Mutations in a nanobody directed at a GGDEF domain-containing protein

The target is a GGDEF domain-containing protein from Methylobacter tundripaludum.

Target sequence: MTLLLRPLFIEALQHLSQSGTSENTLIYMKINHALQVASLLGGSIVEQQLFNAVQSLICSKVKHLTGLMISRLSNNGFGIIANLSIEDSVDVAEGLANLLDQQTITIGDHSFYPKLIIGDNNENL

Starting nanobody, numbered sequentially rather than by an antibody scheme: EVQLVESGGGLVQAGESLRLSCAASGSSLPYVLLGWYRQPPGKQREGVAAIYPLPNLWYAESVKGRFAISKANAKNTVYLQMNSLRPEDTAVYYCKVATDEGVYWGQGTQVTVSS

Folding the sequences together gives this model.
């Protein structure tokens, strides 16, 4: 599953919020400090590999959602648009927050404990 | 590289219909966005219609109910059916496709609607 470029994601968000006809929800999340640790221990290569591993887990968790668009919105942040009611989006967000609970990701000889932090501004579009 | 070839533009009278086509070639990568944009004379380019992951279709308010965007996957072609055309629909129409590698634009096709 391929991430949408940030400008395309923002345009889609603007279009879908203006339509007023579909139940689309925006979920925003961030990876915790684990990316900074990865950068310090193994430079940009290890950081990117950790990011890619977290991305893969997120995509696998949400791949069944209708209307799905995912984008990297910041160095450590993801945006997700999906055809969800606000009520269902809470369940999806909780599942994502728990996805990495007490798990490690190993890149070469390094082990990391990434956690997803769900943003305050999940919104119905 | 993705290459886009637009066709179907022309001169028509108000109330008539046109169908624009945009054939995409040059890459097997999945398209994540397909859309039509237009640039009216002396104005900035504006969005007309877009196909987002199903079920999401988007239309500008000025064209809702008159225009329909569609895609023929087997032909790698995006269409814009334009009905009940008005003089204010006069513009150069561009198709846009997006992949995970970038955004690609066609060269444009002129649509002129006379009163």
């Amino acid at each position: 599953m391929t991430l949408l470029l940030r400008p395309l994601f923002i345009e889609a968000l603007q279009h879908l919020s203006q339509s007023g006809t579909s139940e689309n929800t925006l979920i925003y999340m961030k990876i915790n400090h684990a990316l900074q640790v990865a950068s310090l221990l193994g430079g940009s290569i290890v950081e990117q590999q950790l990011f890619n591993a977290v991305q893969s887990l997120i995509c696998s968790k949400v791949k069944h959602l209708t209307g799905l668009m995912i984008s990297r919105l910041s160095n450590n942040g993801f945006g997700i648009i999906a055809n969800l009611s606000i009520e269902d989006s809470v369940d999806v967000a909780e599942g994502l927050a728990n996805l990495l609970d007490q798990q490690t990701i190993t890149i070469g000889d390094h082990s990391f404990y990434p956690k997803l932090i769900i943003g305050d501004n999940n919104e119905n579009l | 590289e993705v290459q886009l070839v637009e066709s179907g533009g022309g001169l028509v009278q108000a109330g008539e219909s046109l169908r624009l086509s945009c054939a995409a070639s040059g890459s097997s990568l999945p398209y994540v966005l397909l859309g039509w944009y237009r640039q009216p004379p002396g104005k900035q380019r504006e969005g007309v219609a877009a196909i987002y992951p199903l079920p999401n279709l988007w239309y500008a308010e000025s064209v809702k109910g008159r225009f329909a965007i569609s895609k023929a996957n087997a032909k790698n072609t995006v269409y814009l059916q334009m009905n009940s055309l008005r003089p204010e629909d006069t513009a150069v129409y561009y198709c846009k496709v997006a992949t995970d590698e970038g955004v690609y634009w066609g060269q444009g096709t002129q649509v002129t609607v006379s009163s």

All structures here are computer models, and every effect on binding is predicted from them rather than measured.

1. The predicted effect of L54G on binding, judged against the starting design, is an improvement. In CDR2, L54 forms a backbone-to-backbone hydrogen bond with target loop residue G67. Glycine gives this up and only grazes target T66, G67 and N83, but binder Y52 now reaches target L16, and binder N56 gains a hydrogen bond to target N83. The small, flexible residue may let its neighbors settle more closely. This variant becomes the parent, the design on which new mutations are made.

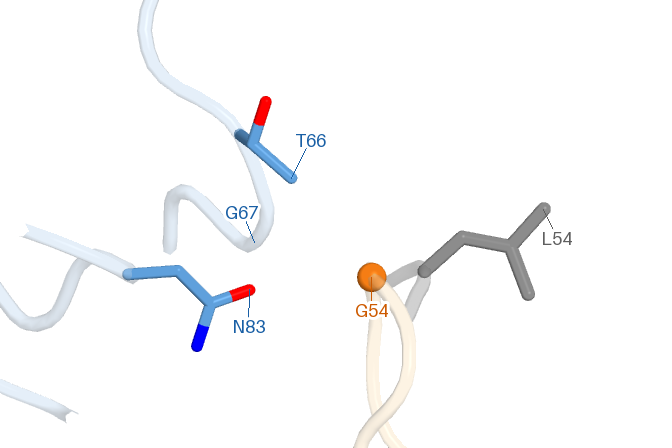
L54G beside target T66, G67 and N83, with the old side chain in gray, the new one in orange and target residues in blue. Dashes in these pictures mark polar contacts in a single prediction; the description keeps to bonds found in a majority of the models.

2. For N56F, the predicted verdict on binding is unfavorable. The CDR2 asparagine rests against target L16 and hydrogen-bonds to target N24 and N83. Phenylalanine lies against L16 and S19, but its ring cannot form those bonds. Binder Y37 also loses its packing with target E11, and binder Y52 with L16. In this binding orientation, the ring apparently fails to repay what is lost, and the parent stays.

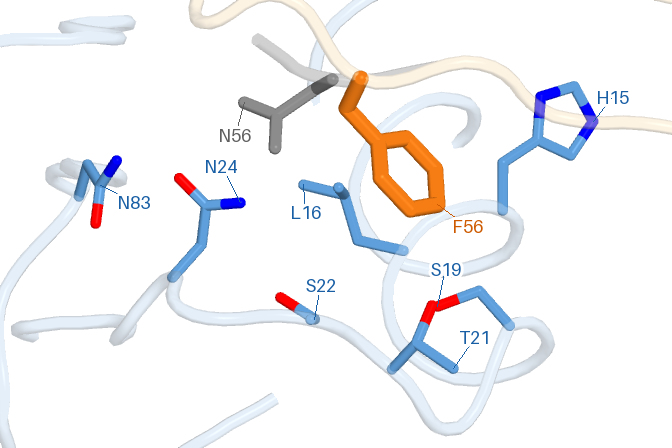
N56F among target residues including L16, S19, N24 and N83.

3. According to the model, W58H leaves the binder holding the target far less tightly. W58, in CDR2, lies against H15 of the target helix and hydrogen-bonds to target Q18. Histidine still touches both and bonds to the H15 backbone, so the contacts alone hardly explain so large a drop. The broad indole may provide a cover for H15 that a smaller, more polar ring cannot. W58 is retained.

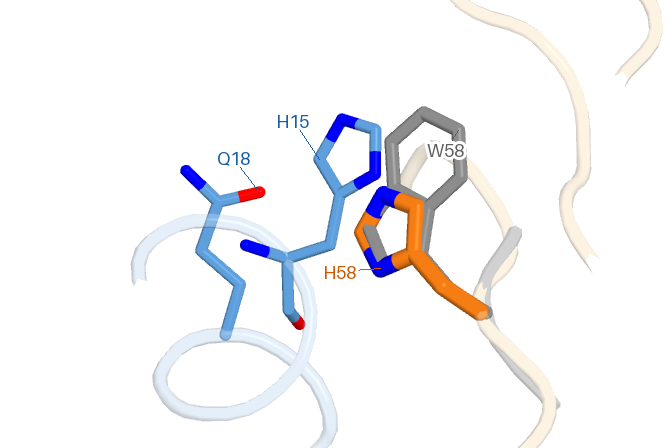
W58H with target H15 and Q18.

4. The V103E variant is expected to bind about as well as the parent. In CDR3, valine leans on the target's helical L8, and glutamate does the same. Its methylene groups can plausibly supply this modest nonpolar contact despite the charge at the tip. The mutation is not adopted in this round.

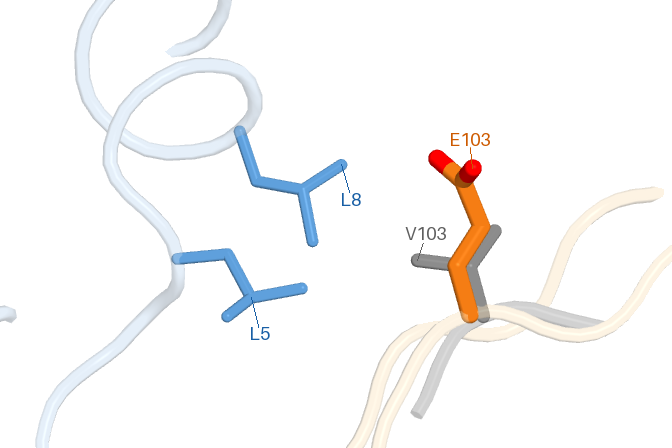
V103E with target L5 and L8.

5. Together, Y52D, G54S and N56M sharply weaken predicted affinity. In the parent's CDR2, Y52 contacts target A12, H15, L16 and M69 and hydrogen-bonds to H15, while G54 skims the target and N56 bonds to target N24 and N83. The variant cannot be placed reliably, so its contacts are unknown. Putting a short, charged aspartate on a largely nonpolar patch is a plausible cause, but the mutations cannot be separated, and none is kept.

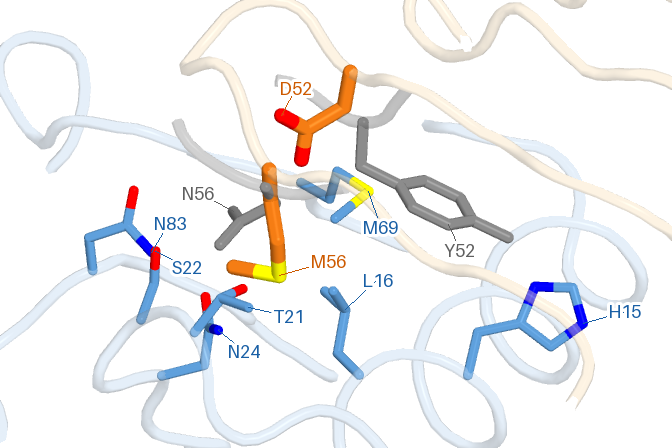
Y52D and N56M laid onto the parent's pose, near target H15, L16, N24, M69 and N83.

6. Introduced into the parent, Y52I is a severe setback for predicted binding. The model again finds no dependable arrangement of the complex, and here the change at position 52 is alone responsible. Isoleucine is hydrophobic, but lacks both the flat ring that spans target A12, H15, L16 and M69 and the capacity to hydrogen-bond to H15. Nonpolar character by itself seems insufficient, and tyrosine stays.

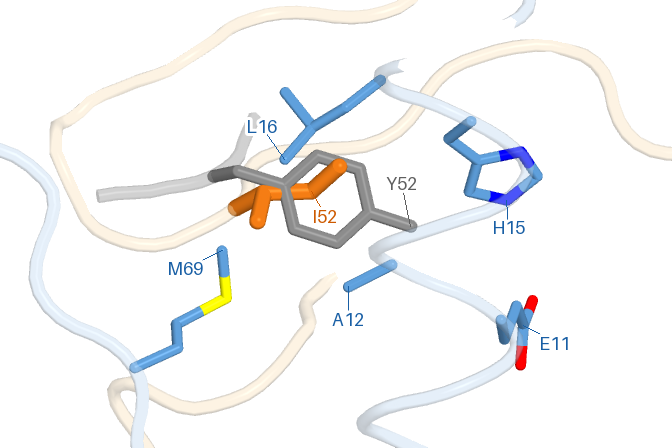
Y52I with target E11, A12, H15, L16 and M69.

7. The computed effect of Y59F, relative to the parent, is neutral. Although this CDR2 position adjoins binder W58, neither tyrosine nor phenylalanine makes lasting contact with the target. Removing the hydroxyl presumably costs nothing because the interface does not use it. The parent is unchanged.

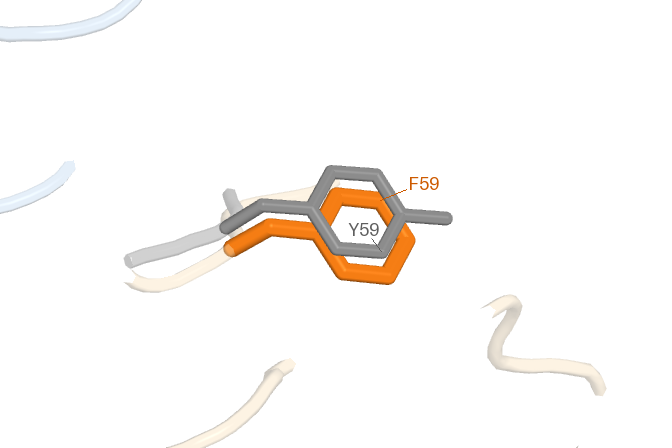
Y59F, with no target residue close enough to be drawn.

8. Turning to W58N, the predicted verdict is strongly unfavorable. Tryptophan's contact with target H15 and its bond to target Q18 give way to a complex too uncertain to interpret. Asparagine can form hydrogen bonds but offers little surface. Taken with W58H, this suggests that the position needs aromatic bulk more than polarity, and the mutation is discarded.

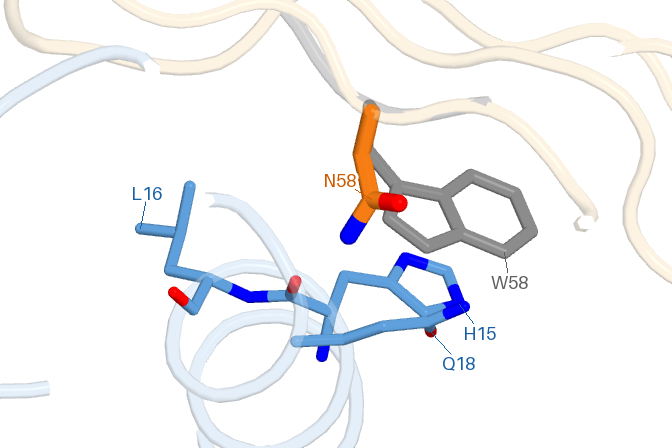
W58N laid onto the parent's pose, near target H15, L16 and Q18.

9. In the model, N56H leaves the binder attached less tightly. Histidine preserves the contact with target L16 but, although polar, reproduces neither of asparagine's hydrogen bonds to target N24 and N83. Binder Y52 also slips away from L16, as it does with N56F. The compact amide seems to fit this orientation better than either ring, so N56 remains.

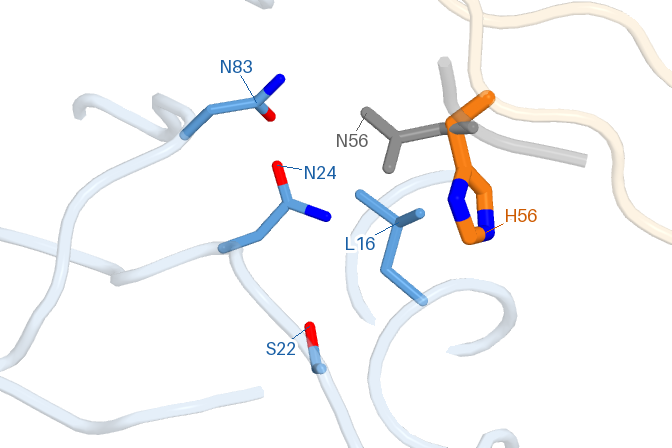
N56H with target L16, S22, N24 and N83.

10. The variant carrying Y52F, N56G and D100L is predicted to bind much worse. It removes the hydroxyl of Y52, which hydrogen-bonds to target H15, and the amide of N56, which bonds to target N24 and N83. It also replaces the CDR3 aspartate that touches target T2. No trustworthy binding mode emerges. Losing both polar anchors of CDR2 may be the cause, though no single mutation can be blamed, and all are dropped.

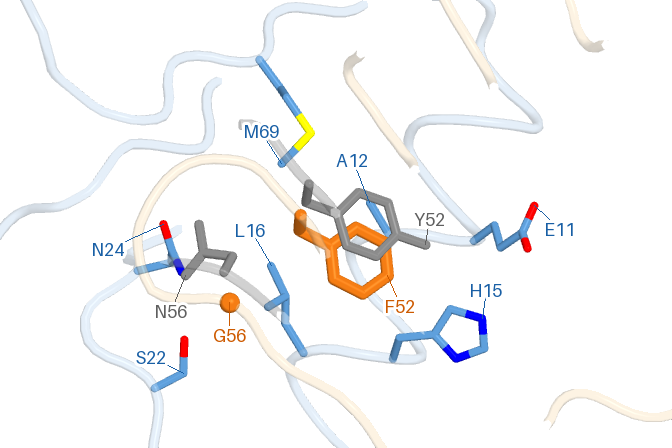
Y52F and N56G near target residues including A12, H15, L16, N24 and M69.

11. D100N leaves computed affinity essentially as it is. Aspartate and asparagine both sit against T2 in the target's N-terminal loop. They have nearly the same shape and differ in charge, which suggests that this contact does not depend on a negative charge. The parent keeps D100.

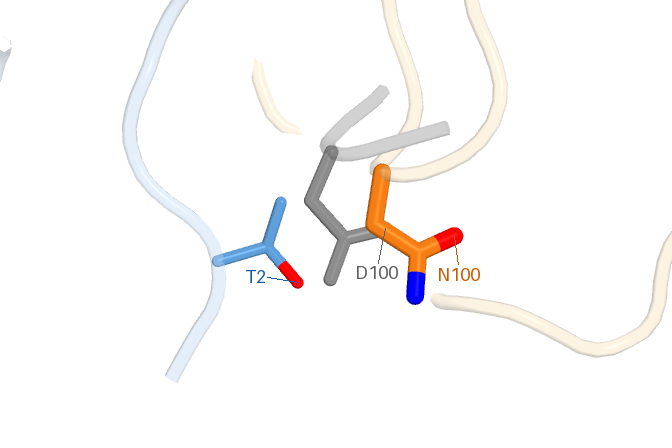
D100N with target T2.

12. Introduced together, Y52T, L57Y and V103L are a major setback for predicted binding. In the parent, Y52 spans the target helix and M69, L57 in CDR2 brushes target S19 and T21, and V103 meets target L8. The variant's position on the target is unresolved. Threonine, like isoleucine, is branched and cannot match the reach of tyrosine, making Y52T a likely contributor, but the other mutations may share the cost. None is carried forward.

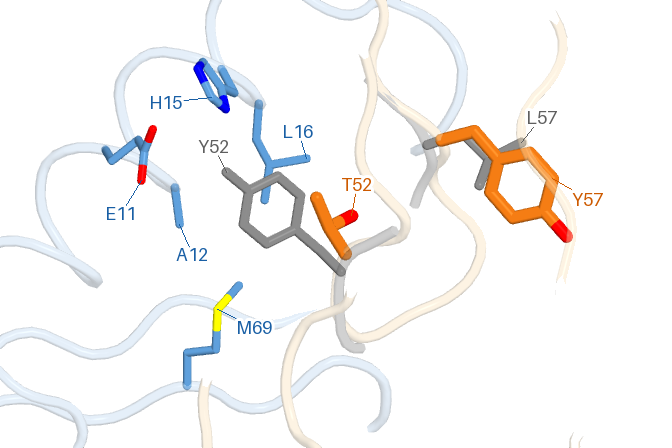
Y52T and L57Y laid onto the parent's pose, near target E11, A12, H15, L16 and M69.

13. Judged against the parent, the predicted effect of P55V is a reduction in binding. The CDR2 proline only lightly touches target S22, T66 and N83, and valine makes no persistent contact. Elsewhere, binder N56 loses its hydrogen bond to N83, and binder A98 its contact with target L8. Proline's constrained backbone probably helps position the loop, which would give it more value than its own contacts imply. It is retained.

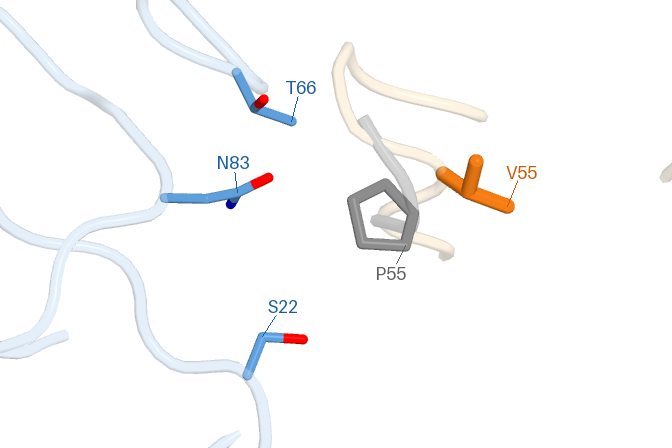
P55V with target S22, T66 and N83.

14. With D100A, the computed verdict on binding is neutral. Alanine maintains the contact with target T2 using only a methyl group. In agreement with D100N, the carboxylate appears dispensable at this CDR3 position. The parent stands.

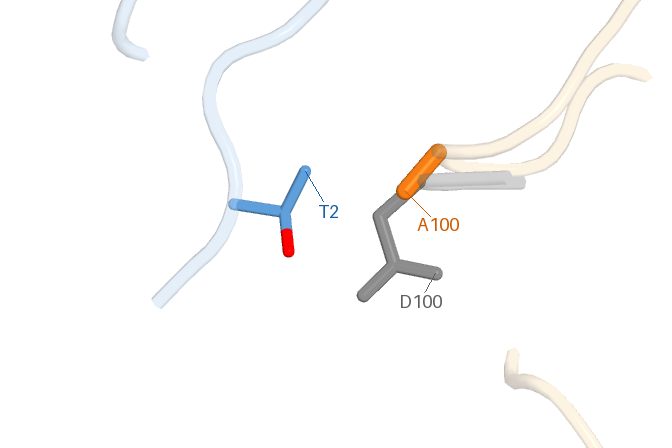
D100A with target T2.

15. Combined, L33Y, N56F and V103E leave the binder holding the target more tightly in the model. The nanobody also changes its seating. In CDR1, L33 scarcely reaches target E11, whereas Y33 lies against target L8. F56 exchanges the hydrogen bonds to target N24 and N83 for contact with target H15 and M69, while keeping L16. E103 now only brushes target L5 and L8. Binder Y52 gains packing and a hydrogen bond with E11, and binder V32 reaches target T2. In return, packing is lost between binder Y37 and E11, binder Y52 and L16, and binder P53 and target G67. N56F alone is unfavorable and V103E alone neutral, so Y33 may encourage an orientation that gives phenylalanine a better nonpolar site. L33Y is not tested alone, however, and the gain belongs to the combination, which becomes the parent.

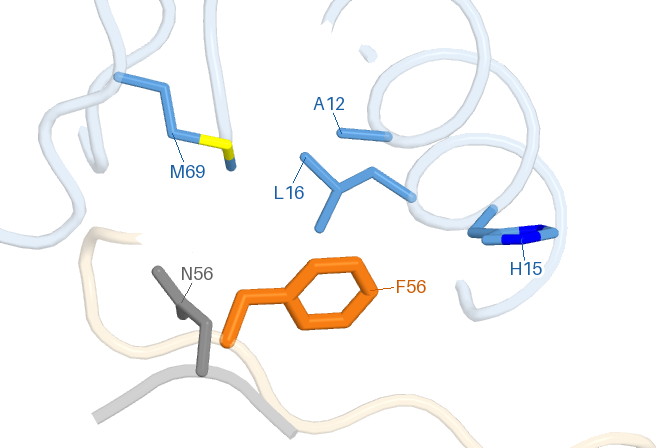
N56F with target A12, H15, L16 and M69, the old binder laid onto the new pose.

16. The variant with Y52F, T99I and E103Q is expected to bind worse than the new parent. F52 contacts target E11, A12, H15 and M69 but cannot make tyrosine's hydrogen bonds to E11 and H15. In CDR3, I99 loses threonine's faint contact with target L5, Q103 settles against L5, and binder D100 parts from target T2. The missing hydroxyl is an attractive explanation, although it is not isolated. The set is rejected.

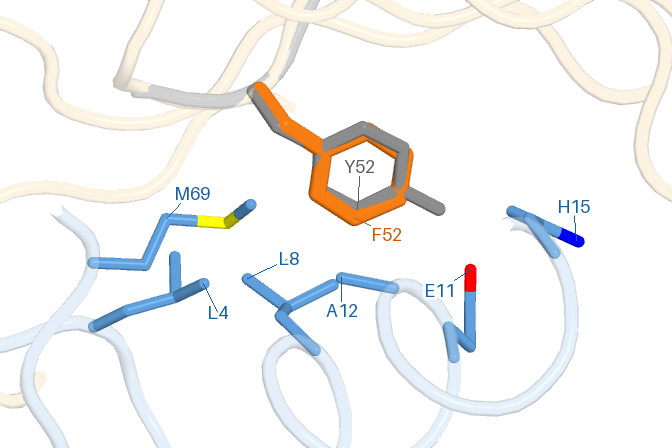
Y52F with target L4, L8, E11, A12, H15 and M69.

17. As a group, G54P, W58Y and D100E weaken predicted affinity. P54 restores the backbone hydrogen bond to target G67. Y58 stays against target H15 but bonds to target Q18 instead of H15, and E100 keeps the contact with target T2. Binder Y37, P53 and P55 gain packing with target E11, G67 and N83 respectively, while binder Y52 loses its hold on E11, and P53 its contact with target L4. This pattern resembles the starting interface. A stiffer loop or a smaller ring at position 58 may undo the newer fit, and the parent is kept.

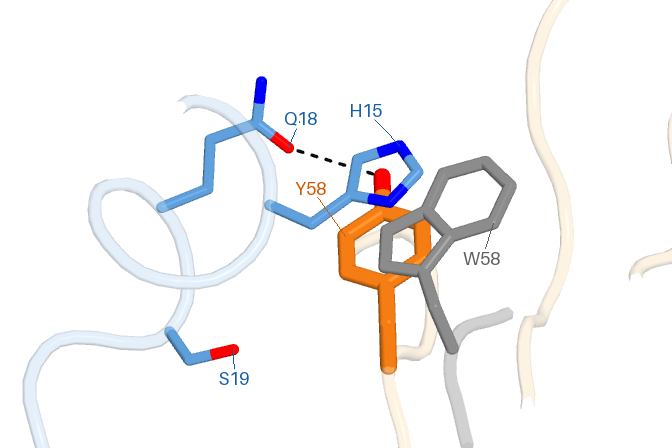
W58Y with target H15, Q18 and S19.

18. Introduced into the parent, Y52W, F56M and D100P are a setback for modelled binding. W52 adds contact with target L4 and M69, but trades the hydrogen bonds to target E11 and H15 for one to the backbone of target L8. M56 keeps target L16 and M69 while exchanging H15 for A12. P100 still meets target T2, where binder P30 takes over from binder V32. Broader coverage may not compensate for the lost bonds and the missing ring at position 56, though their shares are unknown. These mutations are not retained.

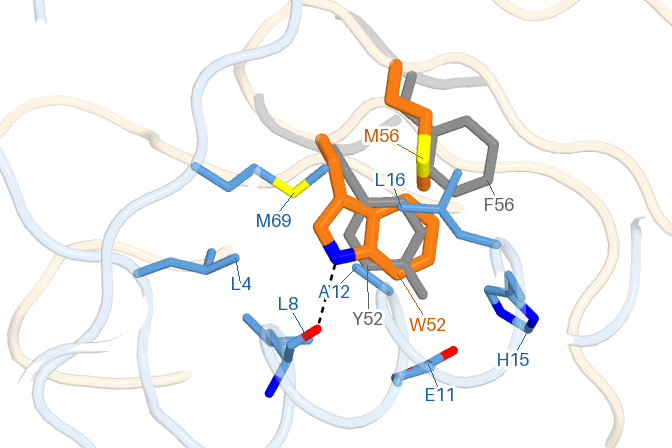
Y52W and F56M with target L4, L8, E11, A12, H15, L16 and M69.

The best design is the variant from round 15, which differs from the start by L33Y, L54G, N56F and V103E. It is predicted to bind far better than the starting nanobody, and its interface is modelled with confidence.

Final sequence: EVQLVESGGGLVQAGESLRLSCAASGSSLPYVYLGWYRQPPGKQREGVAAIYPGPFLWYAESVKGRFAISKANAKNTVYLQMNSLRPEDTAVYYCKVATDEGEYWGQGTQVTVSS

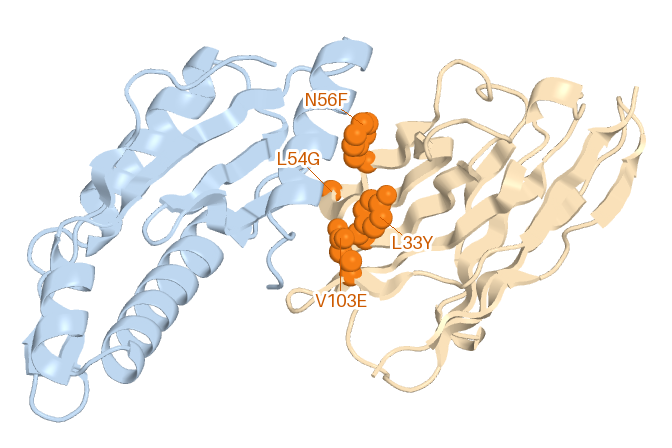
The final complex, with the target in pale blue, the binder in pale orange and side chains that differ from the start as orange spheres.

For this target, the predictions favor aromatic side chains arranged along the helix face formed by L8, E11, A12, H15 and L16, and extending to M69 on a nearby strand. Binder position 52 is best served by tyrosine, which combines a flat ring with hydrogen bonds to target E11 and H15. Position 58 favors tryptophan against H15. Phenylalanine at 56 covers target H15, L16 and M69 when accompanied by Y33, against target L8, and E103. In the earlier orientation, asparagine is preferred at 56.

Around this core, the models favor glycine at binder position 54 and, at least in the earlier orientation, proline at 55. Binder V32 and P53 provide nonpolar contact with target L4, and framework Y37 hydrogen-bonds to target E11. Binder positions 59, 100 and 103 tolerate the single substitutions tried, with no predicted gain. The changes to avoid are smaller or non-aromatic residues at 52 and 58, and probably loss of the Y52 hydroxyl. Restoring the backbone bond to target G67 is not worth pursuing for its own sake, since the designs that make it are predicted to bind less well than their counterparts with G54.